Target, a STAS domain-containing protein: MTADAGLPILRLGDILISGLLSDLDDTTALRFTDELTTRISDESIRGVILDISRLEIIDSFVARVLMQLAATGRLLGARMIVAGMRPAVAITLSELGLRLTGVQTALNAEQAMELLGWRRPAEAAEEAPHAS

Starting binder, a 123-residue nanobody: QVQLQESGGGLVQPGGSLRLSCAASGDILYIFMSGWYRQAPGHQRELVAVKLSERFAKYTESVKGRFTISRDNARKMVYLQMNSLKPEDTAVYYCNANVLYRRDGKSGLDDYWGQGTQVTVSS

Co-folded model of the target and the binder:
Amino acid sequence: MTADAGLPILRLGDILISGLLSDLDDTTALRFTDELTTRISDESIRGVILDISRLEIIDSFVARVLMQLAATGRLLGARMIVAGMRPAVAITLSELGLRLTGVQTALNAEQAMELLGWRRPAEAAEEAPHAS
Amino acid sequence: QVQLQESGGGLVQPGGSLRLSCAASGDILYIFMSGWYRQAPGHQRELVAVKLSERFAKYTESVKGRFTISRDNARKMVYLQMNSLKPEDTAVYYCNANVLYRRDGKSGLDDYWGQGTQVTVSS
């Protein structure tokens, strides 16, 4: 059953990357919110990227899930970045009167990683002394 | 429709204890982030405690070590255990909860507030 393959959370160092789907149901939202909250706390996460580039439209339920995740991350001390927000989604959030308080936005996940100061492994290796 | 109702407030002597309860009613699937706020006369409502998940809670500094927030999603309840009460804890205490619910076959998620319960700690 592919419904349980919903929203994986990828860890890169102390950053978590995940996303939201347009067909988010209450069971998936419950599991995802609980898992993300637990991992931010347990893994000493400093930044979370929520890639919403696959959301073409947003209803009030998905918007409220997004707001809940942002609030949770902020209270746990993690920087929350929403990446890939489409114009239609931004308009709908404004029309619903919803604000992502304390959340940065980015054009895509790569820009979000740069905002969090992530360096690619090849860039990090250049700082290591040469050993022979 | 979702409603939150506090109970357990009252008059207590300094050093005493109270347990506040918040019952959530309606067609509720889950309570996510939940908390207790308080407001003394002439002051803004302030956060007292928030339960972020099954394992994690945060407290305002003045209540750390004395207050414990908990929740029971099976019974749709949120609690605040208040020990070693001080006169400065006197306030109206409000329950706040982020509630996943079902209405007309559709799922929703929203914040709700209770009506408040008075806690008075008098010397």

Numbering runs sequentially along each chain, with no antibody scheme. The site is a helical face of the target, with hydrophobic side chains (L30, F61, V65, L75, L76) among acidic ones (D26, D34, D42), polar ones (T33, T37, T38, S41, Q68) and the basic R64. The binder's CDR1 lies near target L30, CDR2 reaches from T37 and D42 across to L75, and CDR3 covers D26, F61 and R64. All structures and binding effects here are calculated, not measured, and may be mistaken.

## Mutant 1: G108N

G108N makes no real difference to the prediction and is not kept. This CDR3 glycine only grazes target F61, and asparagine finds no lasting partner. Binder S53 also loses its contact with target T37, at no evident cost.

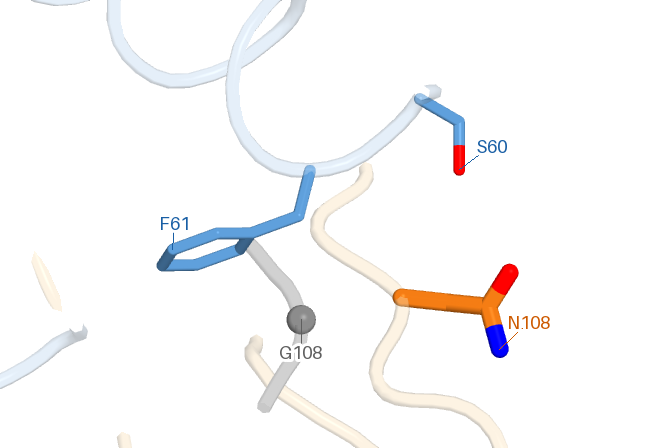
G108N beside target S60 and F61, with the old side chain in gray, the new one in orange and target residues in blue. Only one of the repeated predictions is pictured each time, with dashes for its possible hydrogen bonds; the text counts only contacts that most of the models share.

## Mutant 2: R55N

R55N is expected to hurt. In CDR2, R55 forms a salt bridge with target D42, whereas the mutant cannot be placed reliably on the target. Asparagine is shorter and uncharged, so it probably cannot replace that pairing.

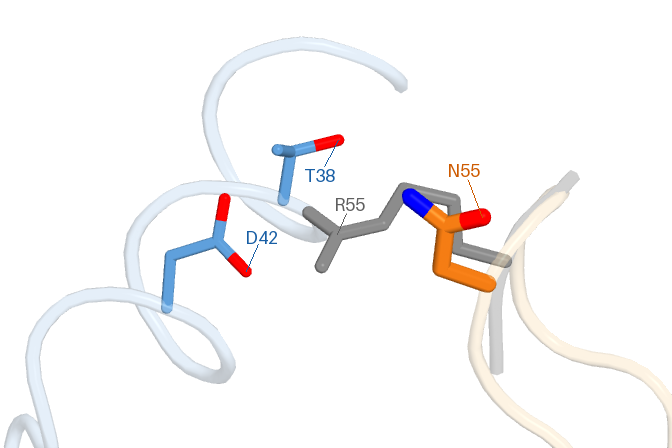
R55N laid onto the earlier design's pose, with target T38 and D42.

## Mutant 3: L109Q

The calculation disfavors L109Q. The CDR3 leucine rests against target F61, R64 and V65, and with glutamine the binding mode becomes uncertain. A polar amide is likely a poor match for this largely hydrophobic patch.

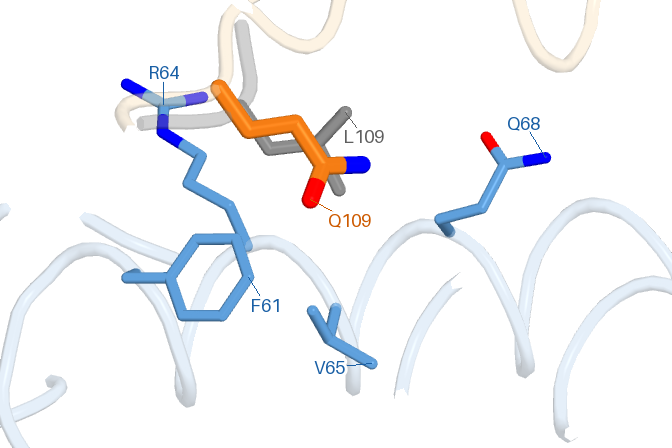
L109Q laid onto the earlier design's pose, with target F61, R64, V65 and Q68.

## Mutant 4: K58F

K58F ranks worse. The CDR2 lysine donates a hydrogen bond to the backbone of target L75, which phenylalanine's side chain cannot do. No trustworthy pose emerges, so the cause could be the missing donor, the lost charge or the ring's bulk.

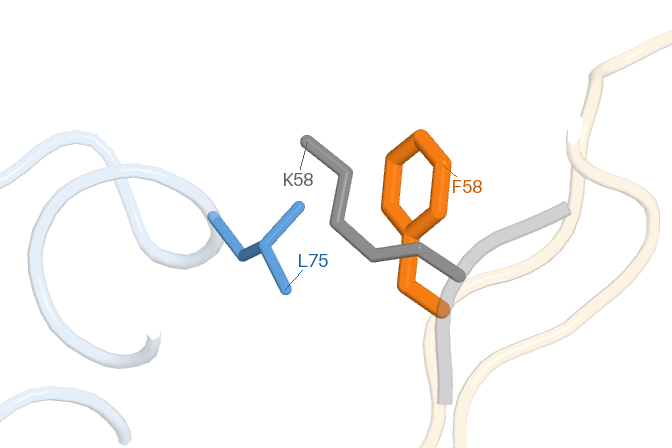
K58F next to target L75.

## Mutant 5: F56V

F56V comes out ahead in the prediction and becomes the working design. In CDR2, phenylalanine lies against target T38 and S41, while valine sits against T37 and S41. The smaller side chain may let the loop settle better on the helix. Binder K58 trades its hydrogen bond to target L75 for contact with L76, so that bond appears dispensable.

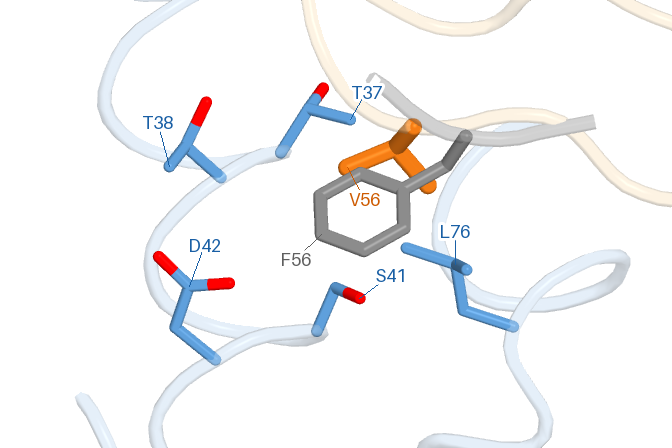
F56V with target T37, T38, S41, D42 and L76.

## Mutant 6: Y30I + S107F

Y30I + S107F is disfavored by the calculation. In CDR1, I30 keeps the tyrosine's contact with target L30 and adds D26. In CDR3, F107 gives up the serine's hydrogen bond to target D26, lies against S60 and F61, and makes a backbone hydrogen bond to R64.

Elsewhere, binder L29 and F32 gain contacts, but F32 leaves target L30, and binder V50 and K58 leave target L75 and L76. These losses may outweigh the gains, though neither change can be blamed alone.

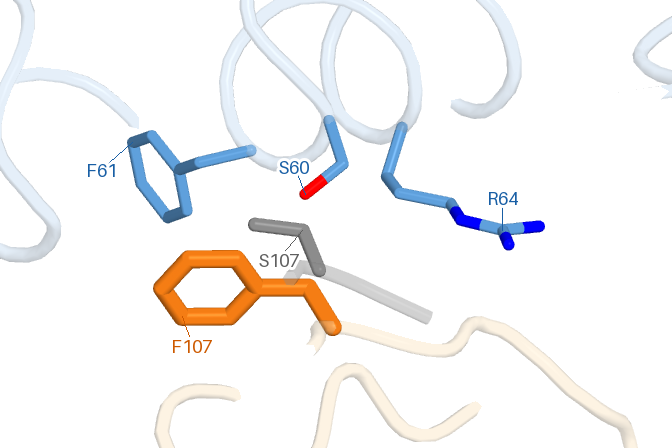
S107F with target S60, F61 and R64, the old binder laid onto the new pose.

## Mutant 7: R55G + L109F

R55G + L109F ranks far worse, and the complex has no dependable pose. Glycine removes the side chain that pairs with target D42, while phenylalanine puts a rigid ring where leucine fits against target F61, R64 and V65. Either or both could be responsible.

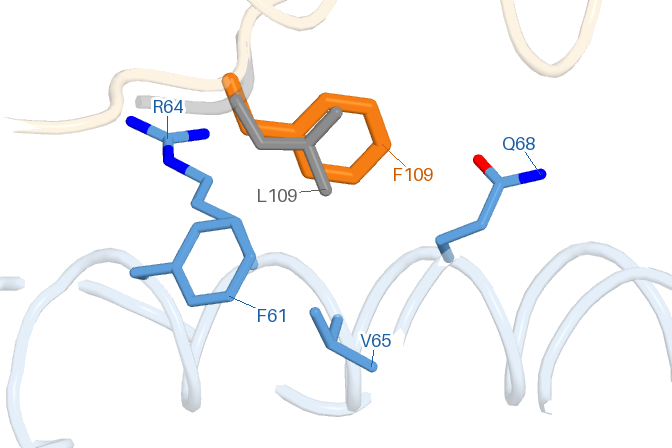
L109F with target F61, R64, V65 and Q68.

## Mutant 8: F32Y

F32Y leaves the ranking about level, so F32 stays. This CDR1 ring contacts target A29, L30 and T33. Tyrosine retains L30 and T33, swaps A29 for Q68 and hydrogen-bonds to the L30 backbone. The new bond may only repay the cost of taking a hydroxyl out of water.

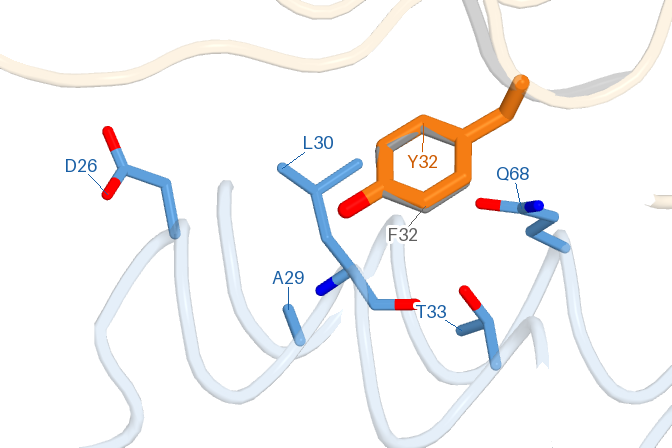
F32Y with target D26, A29, L30, T33 and Q68.

## Mutant 9: L29N

L29N is predicted to be roughly neutral and is left out. In CDR1, leucine just brushes target D26, whereas asparagine hydrogen-bonds to it. Binder S53 also gains contact with target D34, and binder L109 a backbone hydrogen bond to target R64. The contacts don't explain why nothing improves.

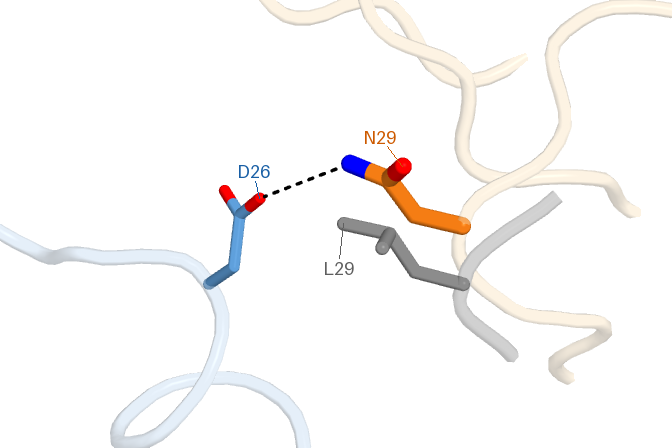
L29N beside target D26.

## Mutant 10: L100E

L100E is expected to hurt badly. The CDR3 leucine lies against target D26 and F61, and the glutamate version cannot be positioned with any certainty. A negative charge between an aspartate and an aromatic ring would plausibly suffer both repulsion and partial burial.

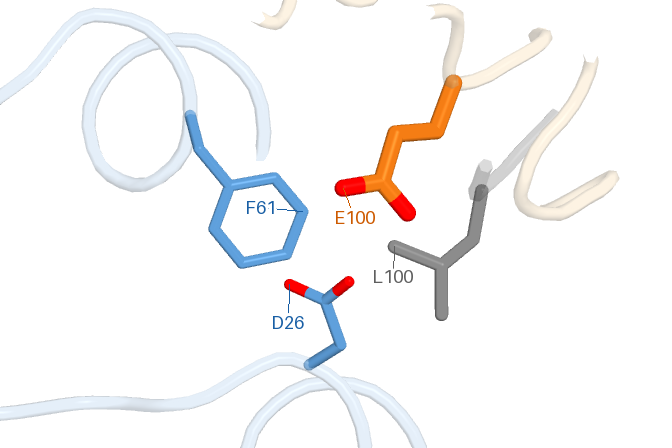
L100E with target D26 and F61.

## Mutant 11: L100I

L100I is favored by the calculation and joins F56V in the working design. Isoleucine keeps target F61 but contacts L30 in place of D26, so moving the side chain's branch seems to give it more hydrophobic company. Binder F32 also picks up target Q68, and binder S53 picks up target D34.

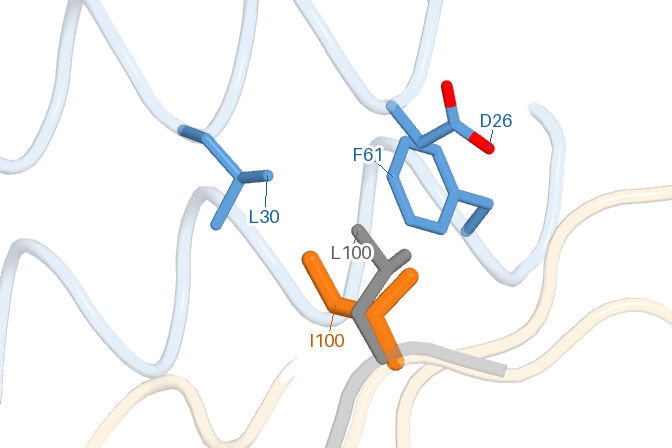
L100I with target D26, L30 and F61.

## Mutant 12: S53V + D110P

S53V + D110P comes out far behind in the prediction. In CDR2, V53 keeps the serine's contacts with target D34 and T37 and adds T33. In CDR3, proline forfeits the aspartate's salt bridge and hardly reaches target R64.

The binder shifts and makes some new contacts, but its R102 loses the salt bridge to target D26, its E54 a backbone hydrogen bond to target D34, and its L52 the contact with target L75. Losing two charge pairs is a plausible cause, although the two changes cannot be separated.

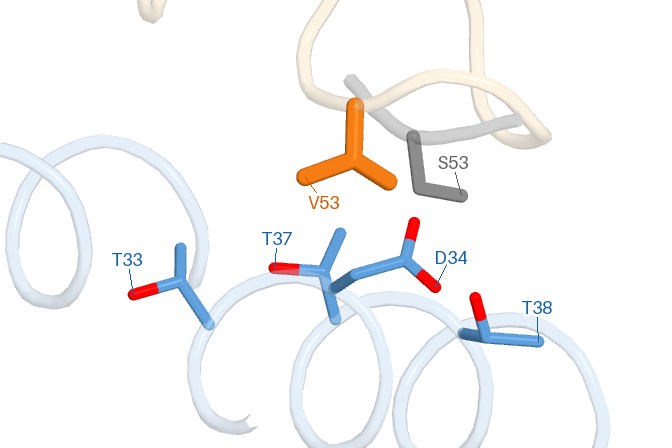
S53V with target T33, D34, T37 and T38.

## Mutant 13: R102Y

With R102Y, the design ranks worse. The CDR3 arginine forms a salt bridge with target D26, while tyrosine makes no persistent contact. This suggests that arginine's charge and reach are what make the position useful.

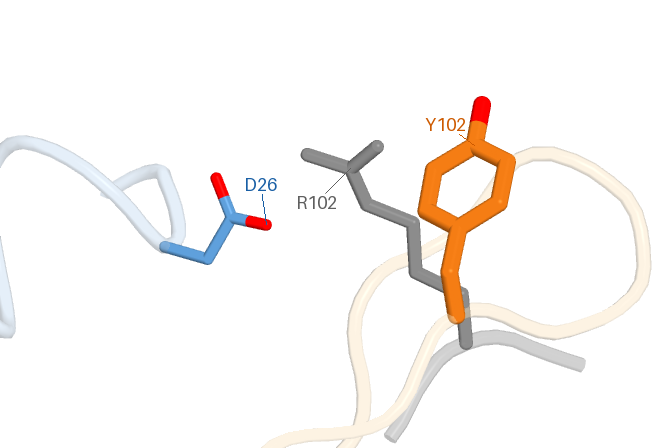
R102Y near target D26.

## Mutant 14: S53N

S53N is expected to help and enters the working design. Serine simply rests against target D34 and T37. Asparagine keeps T37 and hydrogen-bonds to T38 and to both the side chain and backbone of D34, so its longer, donor-bearing amide appears well suited to this polar stretch. Binder M33 and L52 gain contacts with target L75 and T37 respectively, while binder E54 loses its backbone hydrogen bond to target D34.

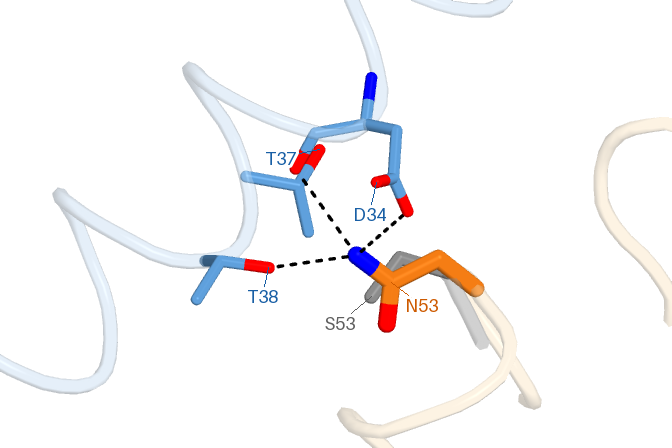
S53N with target D34, T37 and T38.

## Mutant 15: L29F + G108Y

L29F + G108Y ranks better, and both changes are carried forward. F29 lies against target D26, which leucine only skims. Y108, like the glycine, scarcely meets target F61, and binder N98 gains contact with target Q68. The more obvious local difference is at position 29, but neither change is tested alone, so the credit belongs to the pair.

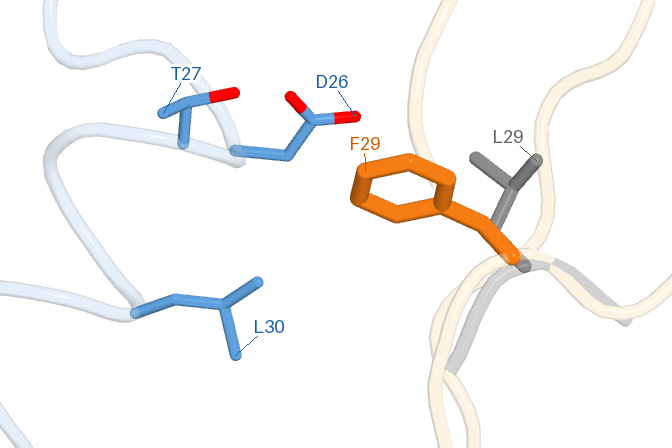
L29F with target D26, T27 and L30.

## Mutant 16: S107K

The calculation strongly disfavors S107K. Serine hydrogen-bonds to target D26 and contacts F61. Lysine touches target D25, D26 and F61, but loses the hydrogen bond and forms no salt bridge despite its acidic neighbors. Phenylalanine lost the same bond earlier, which suggests that this spot suits a small hydrogen-bond donor.

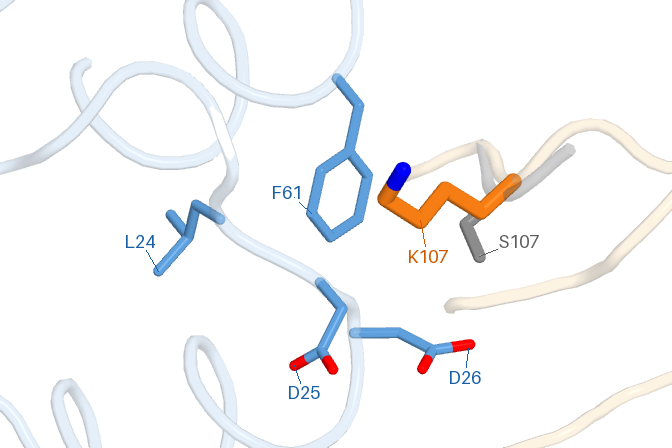
S107K with target L24, D25, D26 and F61.

## Mutant 17: Y30V

Y30V comes out about even in the prediction, so Y30 remains. Valine preserves the contact with target L30, although binder N53 loses touch with target T37. A modest hydrophobic side chain seems sufficient here.

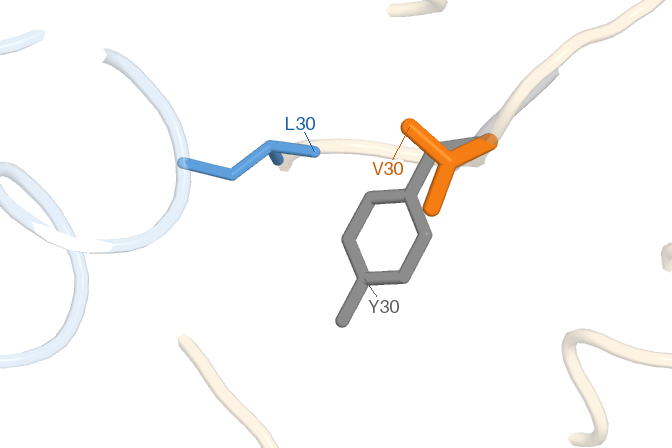
Y30V beside target L30.

## What the target wants

The best design overall carries L29F + S53N + F56V + L100I + G108Y. It ranks far better than the start, and its interface is predicted with confidence.

Final binder: QVQLQESGGGLVQPGGSLRLSCAASGDIFYIFMSGWYRQAPGHQRELVAVKLNERVAKYTESVKGRFTISRDNARKMVYLQMNSLKPEDTAVYYCNANVIYRRDGKSYLDDYWGQGTQVTVSS

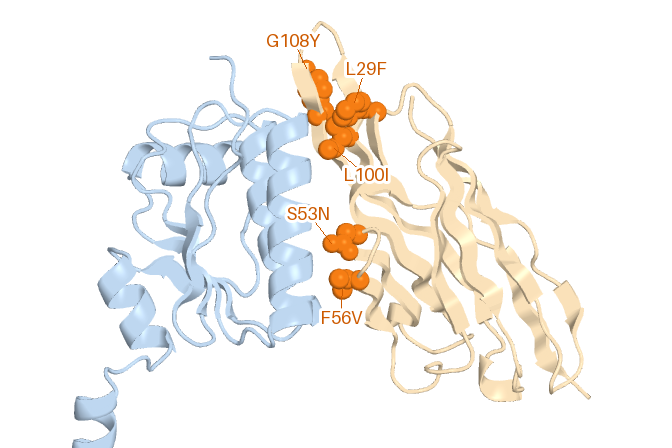
The whole final complex, with the target in pale blue, the binder in pale orange and the side chains that differ from the start as orange spheres.

The predictions favor a hydrophobic center held by polar anchors. In the center, they prefer isoleucine at binder position 100, against target L30 and F61, and leucine at 109, against target F61, R64 and V65. Around it, they favor keeping binder R55 paired with target D42 and both binder R102 and the small S107 bonded to target D26. The salt bridge from binder D110 to target R64 also looks worth keeping, though that position is only changed alongside another.

Along target D34 to S41, the calculation prefers a hydrogen-bonding asparagine at binder position 53 and a compact valine at 56. Binder F29 and Y108 are favored as a pair, while position 30 tolerates valine and 32 tolerates tyrosine.

The predictions argue against an acid at binder position 100, a polar amide at 109, bulk at 107, phenylalanine at 58 and uncharged replacements for the two anchoring arginines. An extra hydrogen bond does not by itself promise better predicted binding, as F32Y and L29N show.